Student: What is the target, and where is its site?

Tutor: It is a bacterial TIR domain-containing protein, possibly just one domain of it. The site spans helices, strands and loops. All structures and outcomes here are predictions, with no measured affinities behind them.

Student: The target sequence is: MSKKQISVFVSYAHRNKKLAVEFLDLLEELLLPSRHYQFDLWFDNYIDVGEKWREQILDSLEKADIGLLLVSPAFLASPFISESELPAFIGENAKPMLPVMLSKIDFEKHDLKGLGEYQLYRYEDKKLSAPRAYSELKKKRREQFAWEVFQLIHKKLD

Our first template, an 83-residue minibinder, is: SRERRRALEARIEVLKGRFRAAIQEVRPPDAGQLLQDAGFVVVQIAGVLQGPVTAAVNDQLEQILNFFEKRIGELEAQIRRDQ

The two are predicted to dock like this:
């Protein structure tokens, strides 16, 4: 039996590419043997494929089943992020969006563009004094971060 | 509300066409970031279109389209300055 095809739109600030790609590689390793889903992640690796990529990408993005937002200060600084629209995408009748904390954000000093701290996945462990961004973790906990995001993706789809 | 929704849907296709034309003038590395940014907006539009045809949902959609149009216009102006 073939698996259900799932298209994932991934959004991150370009200056965070190295960190984002590291996380996405860990996540893809977990997604690949999914029992019920075949995942196709759309992110920066397609930029070097050429002009056919440009023509197809908007139509492919319209078909996205879930959005994965890799949130960082640079992501929040993007002129395409609006305070009035970001919360609406997590609300009723929106495509599922999963915002995750890629790099550290100050919830008091940074403009969260309407994202409350409770809407944003962060790594938590009772041995840690506070929740952590992916960037703040050592390798083993980065793998656990990816594991938890893998679980959240399946929860949104199931 | 249904007539308004049809007008908003037509506006979506116009804005997507403007963006496609603009992105053809941008170098590949910059095009990638712009496509990811615009993709965020396009995915949001698709999600809102799955909602009911009501004034509240149409208001939400129009706000997103006003934002998208503003950003496209800024991109188009930047491209003209680079000409």
């Amino acid at each position: 039996m073939s698996k259900k095809q799932i298209s994932v739109f991934v959004s991150y600030a370009h200056r965070n590419k190295k960190l984002a790609v590291e996380f996405l590689d860990l996540l893809e390793e977990l997604l690949l043997p999914s029992r019920h889903y075949q995942f196709d992640l759309w992110f920066d690796n397609y930029i070097d494929v050429g002009e056919k990529w440009r023509e197809q990408i908007l139509d492919s993005l319209e078909k996205a089943d879930i959005g994965l937002l890799l949130v960082s200060p640079a992501f929040l600084a993007s002129p395409f992020i609006s305070e009035s629209e970001l919360p609406a995408f997590i609300g009723e009748n929106a495509k599922p969006m999963l915002p995750v904390m890629l790099s550290k954000i100050d919830f008091e000093k940074h403009d969260l563009k309407g994202l409350g701290e409770y809407q944003l996945y962060r790594y938590e462990d009772k041995k840690l004094s506070a929740p952590r961004a992916y960037s703040e973790l050592k390798k083993k906990r980065r793998e656990q971060f990816a594991w938890e995001v893998f679980q959240l993706i399946h929860k949104k789809l199931d | 509300s249904r007539e308004r929704r049809r007008a908003l849907e037509a506006r979506i296709e116009v804005l997507k066409g403007r963006f496609r034309a603009a992105i053809q003038e941008v170098r590949p590395p910059d095009a990638g970031q712009l496509l990811q940014d615009a993709g965020f907006v396009v995915v949001q539009i698709a999600g809102v279109l799955q909602g009911p045809v009501t004034a509240a949902v149409n208001d939400q959609l129009e706000q997103i389209l006003n934002f998208f149009e503003k950003r496209i216009g800024e991109l188009e102006a930047q491209i003209r300055r680079d000409q």

Do p.Ala31Trp, p.Gly32Ile and p.Val43Leu, in binder helix 2, make the association less stable?

Tutor: No, predicted stability is about the same. Neither design can be placed reliably on the target, so contacts offer no explanation. The template stays, and is replaced only when a mutant beats it.

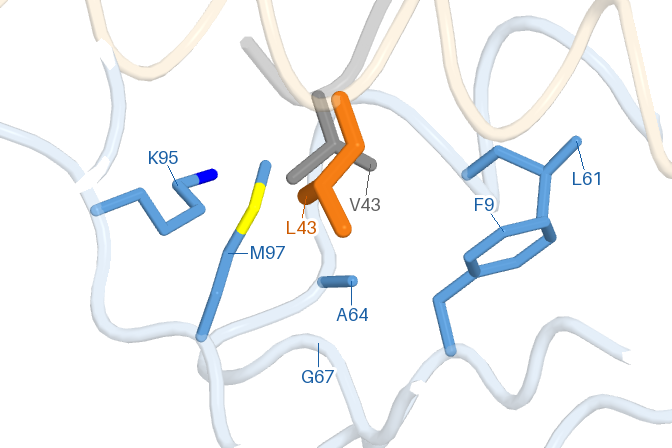
Edit p.Val43Leu near target Phe9, Leu61 and Met97, with the old side chain gray, the new orange and target residues blue. Throughout, dashed lines are the polar contacts of just the one model drawn; a bond that most other predictions lack is treated as absent in the text.

Student: How does p.Leu35Arg, in helix 2, affect recognition of the target?

Tutor: Predicted recognition improves. The binder now adopts a definite pose, with its Arg35 against target Trp42 and Ile47. Arginine's long stem may cover these nonpolar groups while its tip stays hydrated. This mutant becomes the template.

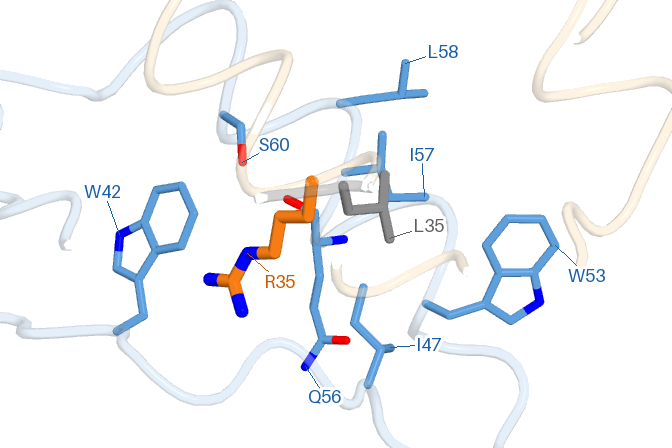
Edit p.Leu35Arg near target Trp42, Ile47 and Trp53.

Student: Does binding rise after the loop edit p.Pro28Ser?

Tutor: No, predicted binding falls. Binder Pro28 rests on target Trp53, whereas serine finds no lasting partner, and the pose shifts. Losing that ring-to-ring packing may be costly in this template.

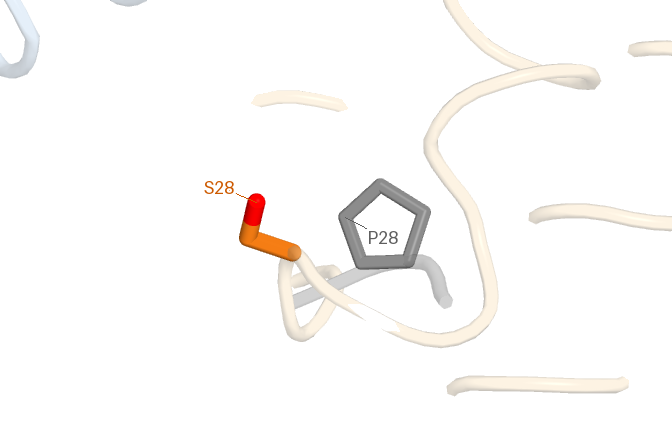
Edit p.Pro28Ser, with the old binder laid onto the new pose and no target residue close enough to draw.

Student: Could p.Leu34Lys, p.Arg35Lys and p.Ala38Ile, in helix 2, weaken the interaction?

Tutor: Yes, they are expected to weaken it greatly. Binder Leu34 and Ala38 graze target Ile57 in the template, and Arg35 meets target Trp42 and Ile47. The mutant has no reliable pose, and no single edit can be blamed.

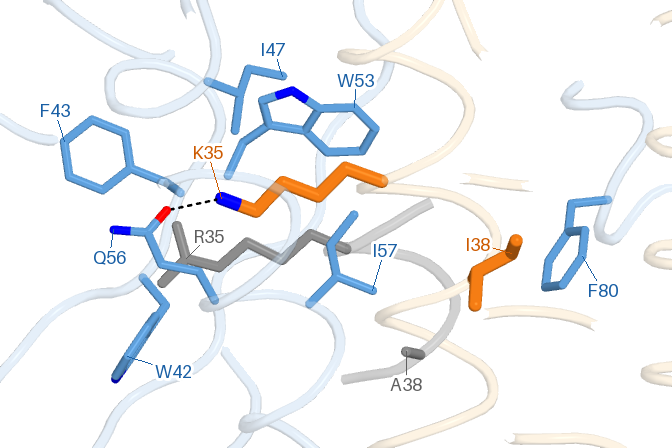
Edits p.Arg35Lys and p.Ala38Ile near target Trp42, Ile47 and Ile57.

Student: Do p.Ile23Val, p.Phe40Tyr and p.Ile64Ala, one in each helix, destabilise the association?

Tutor: Yes, the modelled association becomes less stable. The shorter binder Val23 loses target Arg54, Ile57 and Leu58. In a shifted pose, binder Tyr40 hydrogen-bonds to target Glu83 but leaves Phe80 and Met97, while binder Ala64 gains only glancing contacts. Lost nonpolar packing may outweigh the new bond.

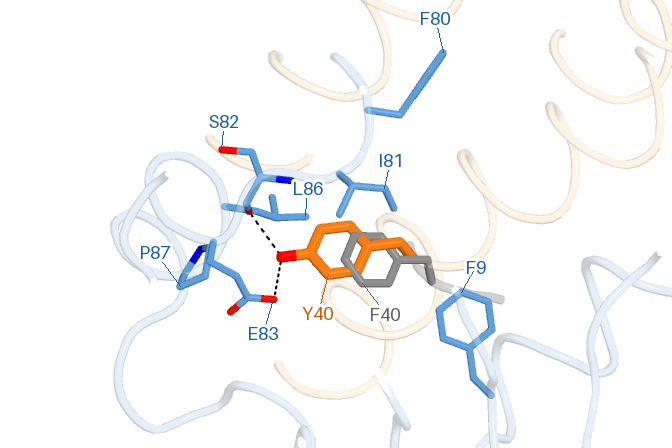
Edit p.Phe40Tyr near target Phe9, Phe80 and Glu83.

Student: What happens to recognition with p.Pro28Ser in the loop, plus p.Ile64Ala and p.Phe67Ile in helix 3?

Tutor: Predicted recognition improves greatly, and this becomes the template. Local contacts hardly explain it: binder residue 28 trades target Trp53 for a brush with Tyr46, binder residue 67 loses target Phe80, and binder residue 64 still has no steady partner. The shifted pose may matter more, bringing binder Lys16 to target Glu62 and binder Gln24 into a hydrogen bond with target Arg54. Two of these edits appear in earlier losing mutants, so context seems important.

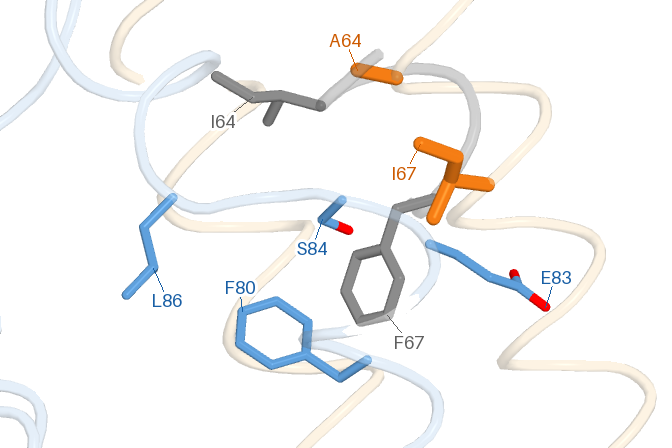
Edits p.Phe67Ile and p.Ile64Ala near target Phe80, Ser84 and Leu86.

Student: Tell me whether binding rises after p.Lys70His, in helix 3.

Tutor: No, computed binding falls. Binder Lys70 forms a salt bridge with target Glu83, which histidine loses, probably because it is shorter and mostly uncharged. Binder Gln33 also lets go of target Tyr12 and His14.

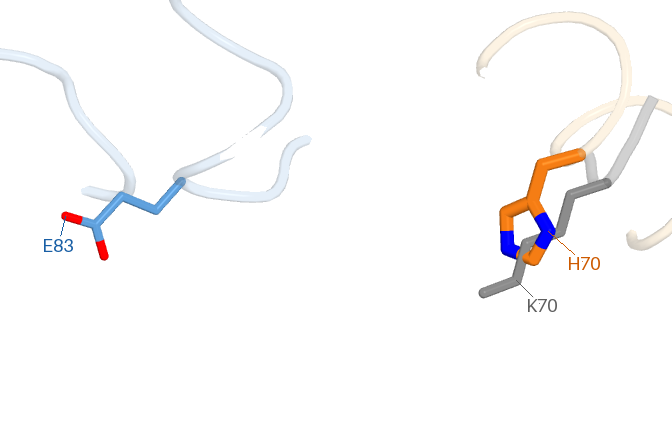
Edit p.Lys70His near target Glu83.

Student: Could p.Pro29Phe and p.Gly47Glu in helix 2, with p.Val57Tyr in helix 3, weaken the interaction?

Tutor: Yes, the predicted weakening is severe, leaving no dependable pose. In the template, binder Pro29 lies against target Tyr46, while binder Gly47 and Val57 skim target Asn93. One or more of the larger replacements may not fit.

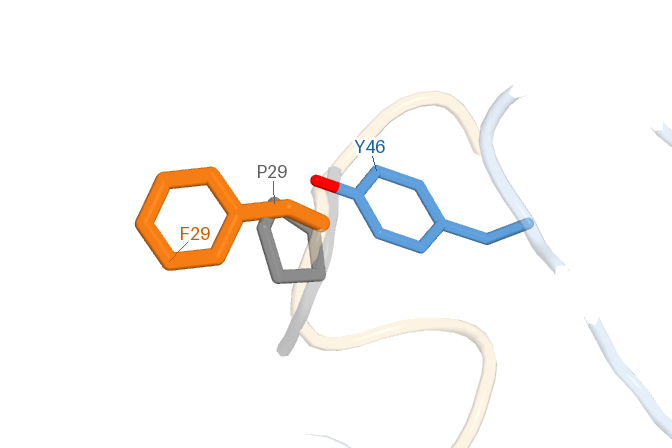
Edit p.Pro29Phe, laid onto the template's pose, near target Tyr46.

Student: Does p.Phe40Gln, in helix 2, make the association less stable?

Tutor: Yes, it is predicted to be far less stable. Binder Phe40 nestles among target Phe9, Leu69, Phe80, Leu86 and Met97; with glutamine, the binder's placement becomes uncertain. A polar amide presumably suits this oily pocket much less than an aromatic ring.

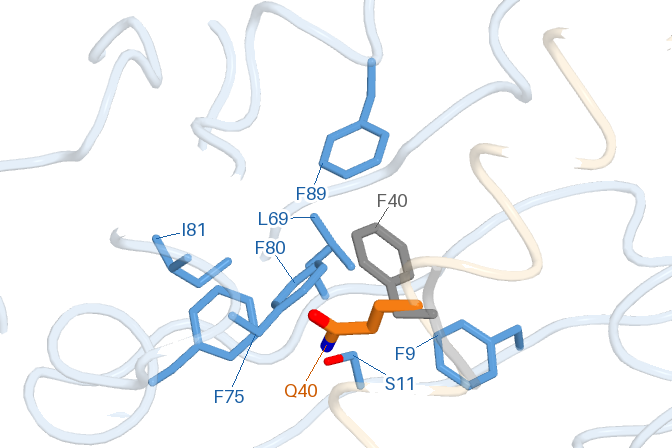
Edit p.Phe40Gln, laid onto the template's pose, near target Phe9, Leu69 and Phe80.

Student: I wonder how p.Val43Met, in helix 2, affects recognition.

Tutor: Modelled recognition improves. Both side chains meet target Phe9, Leu61 and Ala64, but methionine reaches target Gly67 instead of Lys95. Its longer, flexible chain probably fills this hollow better. Binder Gln44 also gains a hydrogen bond to target Lys95's backbone. The edit joins the template.

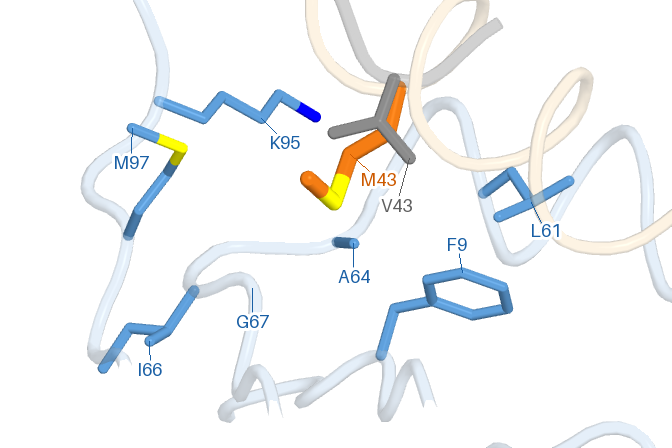
Edit p.Val43Met near target Phe9, Leu61, Ala64 and Gly67.

Student: Does binding rise after p.Val41Gly and p.Met43Phe in helix 2, with p.Ile67Glu in helix 3?

Tutor: No, predicted binding falls sharply. Binder Gly41 and Glu67 both lose target Phe89, and the glutamate sits near the similarly charged target Glu83. Binder Phe43 spreads to target Ile66 and Met97 but leaves Leu61. Repulsion, lost packing and glycine's loosening of a helix could all contribute.

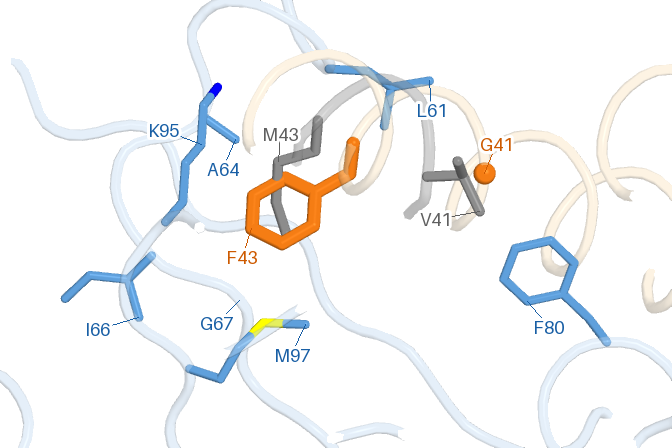
Edits p.Met43Phe and p.Val41Gly near target Leu61, Phe80 and Met97.

Student: Could p.Gln33Arg, in helix 2, weaken the interaction?

Tutor: Yes, it is expected to weaken it greatly. Binder Gln33 hydrogen-bonds to the target backbone at Tyr12 and His14, whereas arginine lies against target Tyr46 and Ser78. The amide apparently fits that loop in a way the longer, charged group cannot.

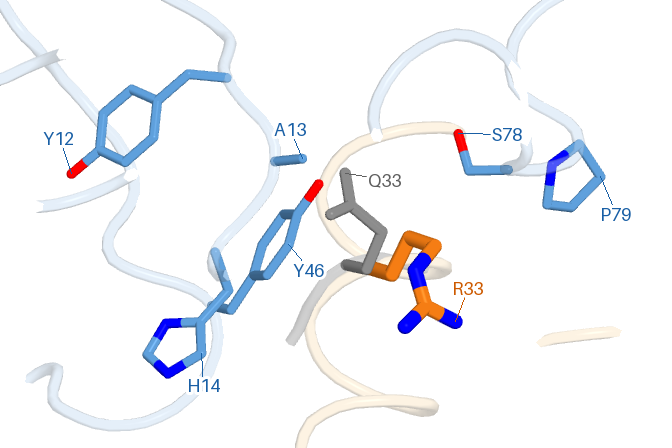
Edit p.Gln33Arg near target Tyr12, His14, Tyr46 and Ser78.

Student: Do p.Ile12Tyr and p.Gln24Lys in helix 1, with p.Gln60Arg in helix 3, destabilise the association?

Tutor: No, computed stability is about the same, so the template stays. Binder Tyr12 gains a hydrogen bond to target Glu62, while binder Lys24 loses one to target Arg54. Binder residue 60 switches its bonding from the backbone of target Ala88 and Ile90 to that of Glu92. Gains and losses may cancel.

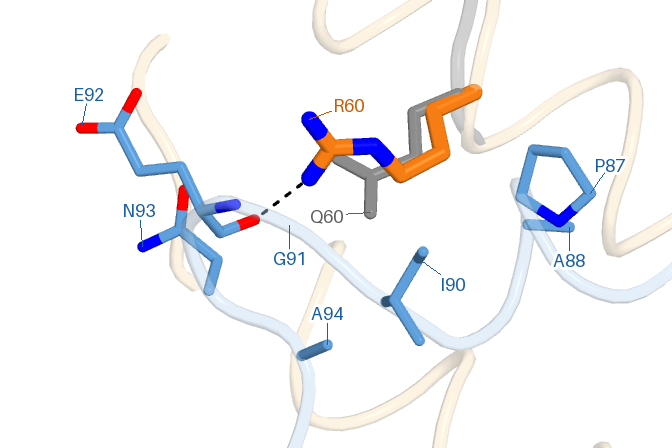
Edit p.Gln60Arg near target Ala88, Ile90 and Glu92.

Student: How do p.Ala46Glu, p.Gly47Leu and p.Val48Gly, in helix 2, affect recognition?

Tutor: Predicted recognition suffers badly, and no trustworthy pose remains. Binder Ala46 sits against target Glu62, so glutamate there could be repelled. Binder Gly47 and Val48 lightly touch target Asn93, and replacing them may also matter.

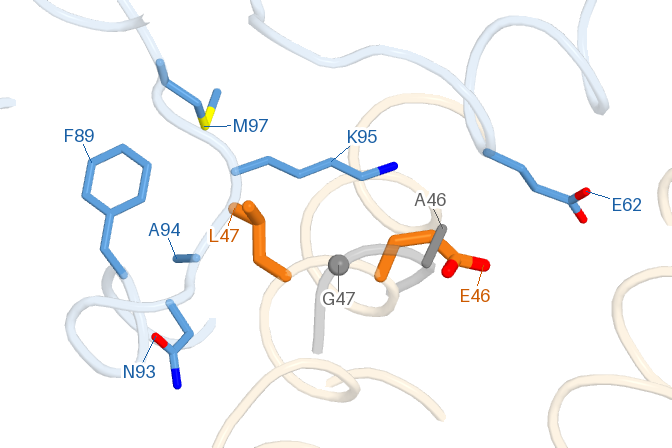
Edits p.Gly47Leu and p.Ala46Glu near target Glu62, Asn93 and Lys95.

Student: Tell me whether binding rises after p.Ala64Val, in helix 3.

Tutor: No, predicted binding stays flat. Valine presses on target Ala88 and Phe89, which alanine only grazes, but losses elsewhere, including binder Met43's contact with target Leu61, may offset that. The template keeps alanine.

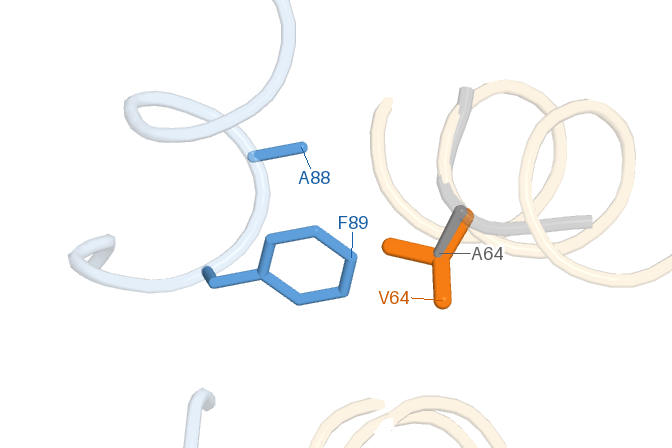
Edit p.Ala64Val near target Ala88 and Phe89.

Student: Could p.Gly32Trp and p.Arg35Met in helix 2, with p.Ile67His in helix 3, weaken the interaction?

Tutor: Yes, they are predicted to weaken it. Binder Trp32 adds packing around target Tyr46 and Trp53, and binder His67 bonds to target Phe80's backbone but loses Phe89. Binder Met35 keeps target Trp53 but lacks the salt bridge that arginine makes with target Asp44 in this template. The losses may outweigh the gains, though no edit is isolated.

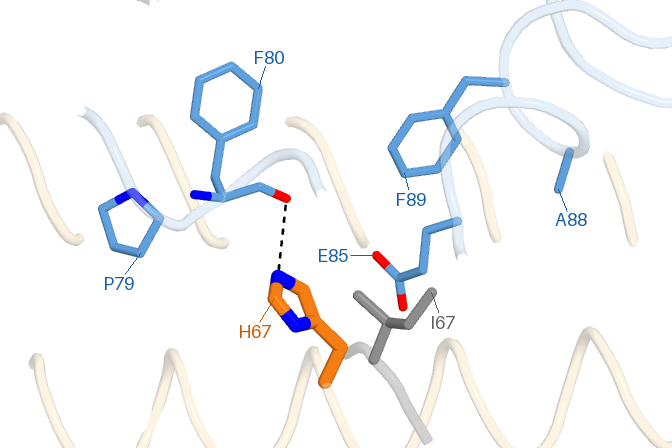
Edit p.Ile67His near target Phe80, Glu85 and Phe89.

Student: Does p.Ala46Trp, in helix 2, make the association less stable?

Tutor: Yes, the modelled association becomes much less stable. Tryptophan touches target Glu62 as alanine does, but binder Gln36, Val42 and Met43 lose target Phe9, Leu58 and Leu61, respectively. The bulky ring probably props the helix away.

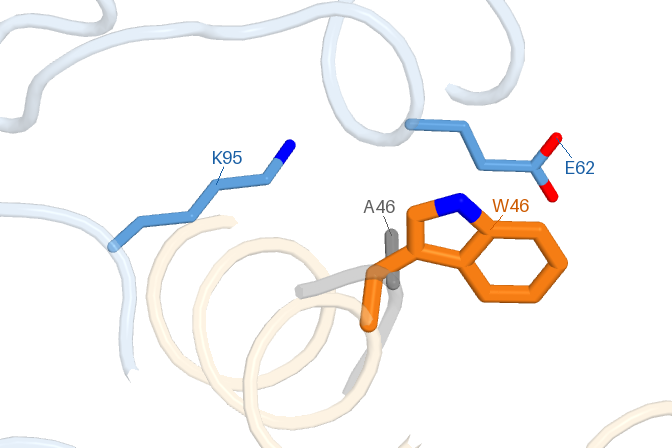
Edit p.Ala46Trp near target Glu62 and Lys95.

Student: Which design ranks best overall?

Tutor: The template carrying p.Pro28Ser, p.Leu35Arg, p.Val43Met, p.Ile64Ala and p.Phe67Ile, which has a confidently modelled interface and far better predicted binding than the start. Its sequence is: SRERRRALEARIEVLKGRFRAAIQEVRSPDAGQLRQDAGFVVMQIAGVLQGPVTAAVNDQLEQALNIFEKRIGELEAQIRRDQ

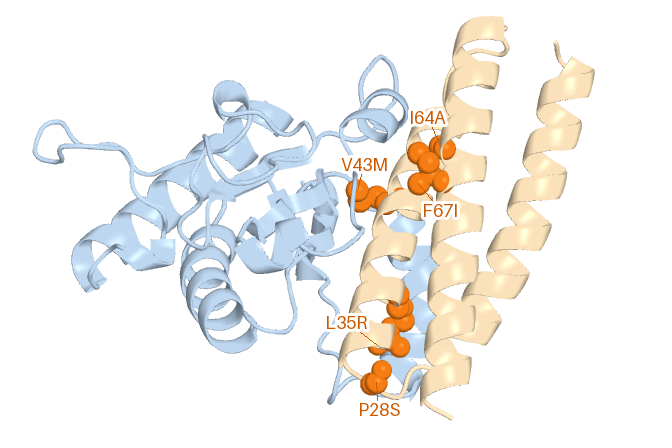
The final complex, with the target pale blue, the binder pale orange and side chains that differ from the start as orange spheres.

Student: What does this target want from a binder?

Tutor: The predictions favour a nonpolar centre on helix 2: aromatic Phe40 against target Leu69, Phe80, Phe89 and Met97, and flexible binder Met43 against target Phe9 and Leu61. Nearby, they favour binder Gln33's amide on the target backbone, binder Arg35 beside target Asp44 and Trp53, and a small residue at binder position 46.

The other helices support this. Binder Ile23 and Ile67 cover target Ile57 and Phe89, respectively, while binder Lys16 pairs with target Glu62, and binder Lys70 and Arg71 with target Glu85. Of these, only Lys70 is tested alone.

In the binder, the predictions argue against a polar amide at 40, arginine at 33, bulk at 46 and losing the positive charge at 70. Less certainly, since those edits come in groups, they disfavour acidic side chains facing the target's glutamates.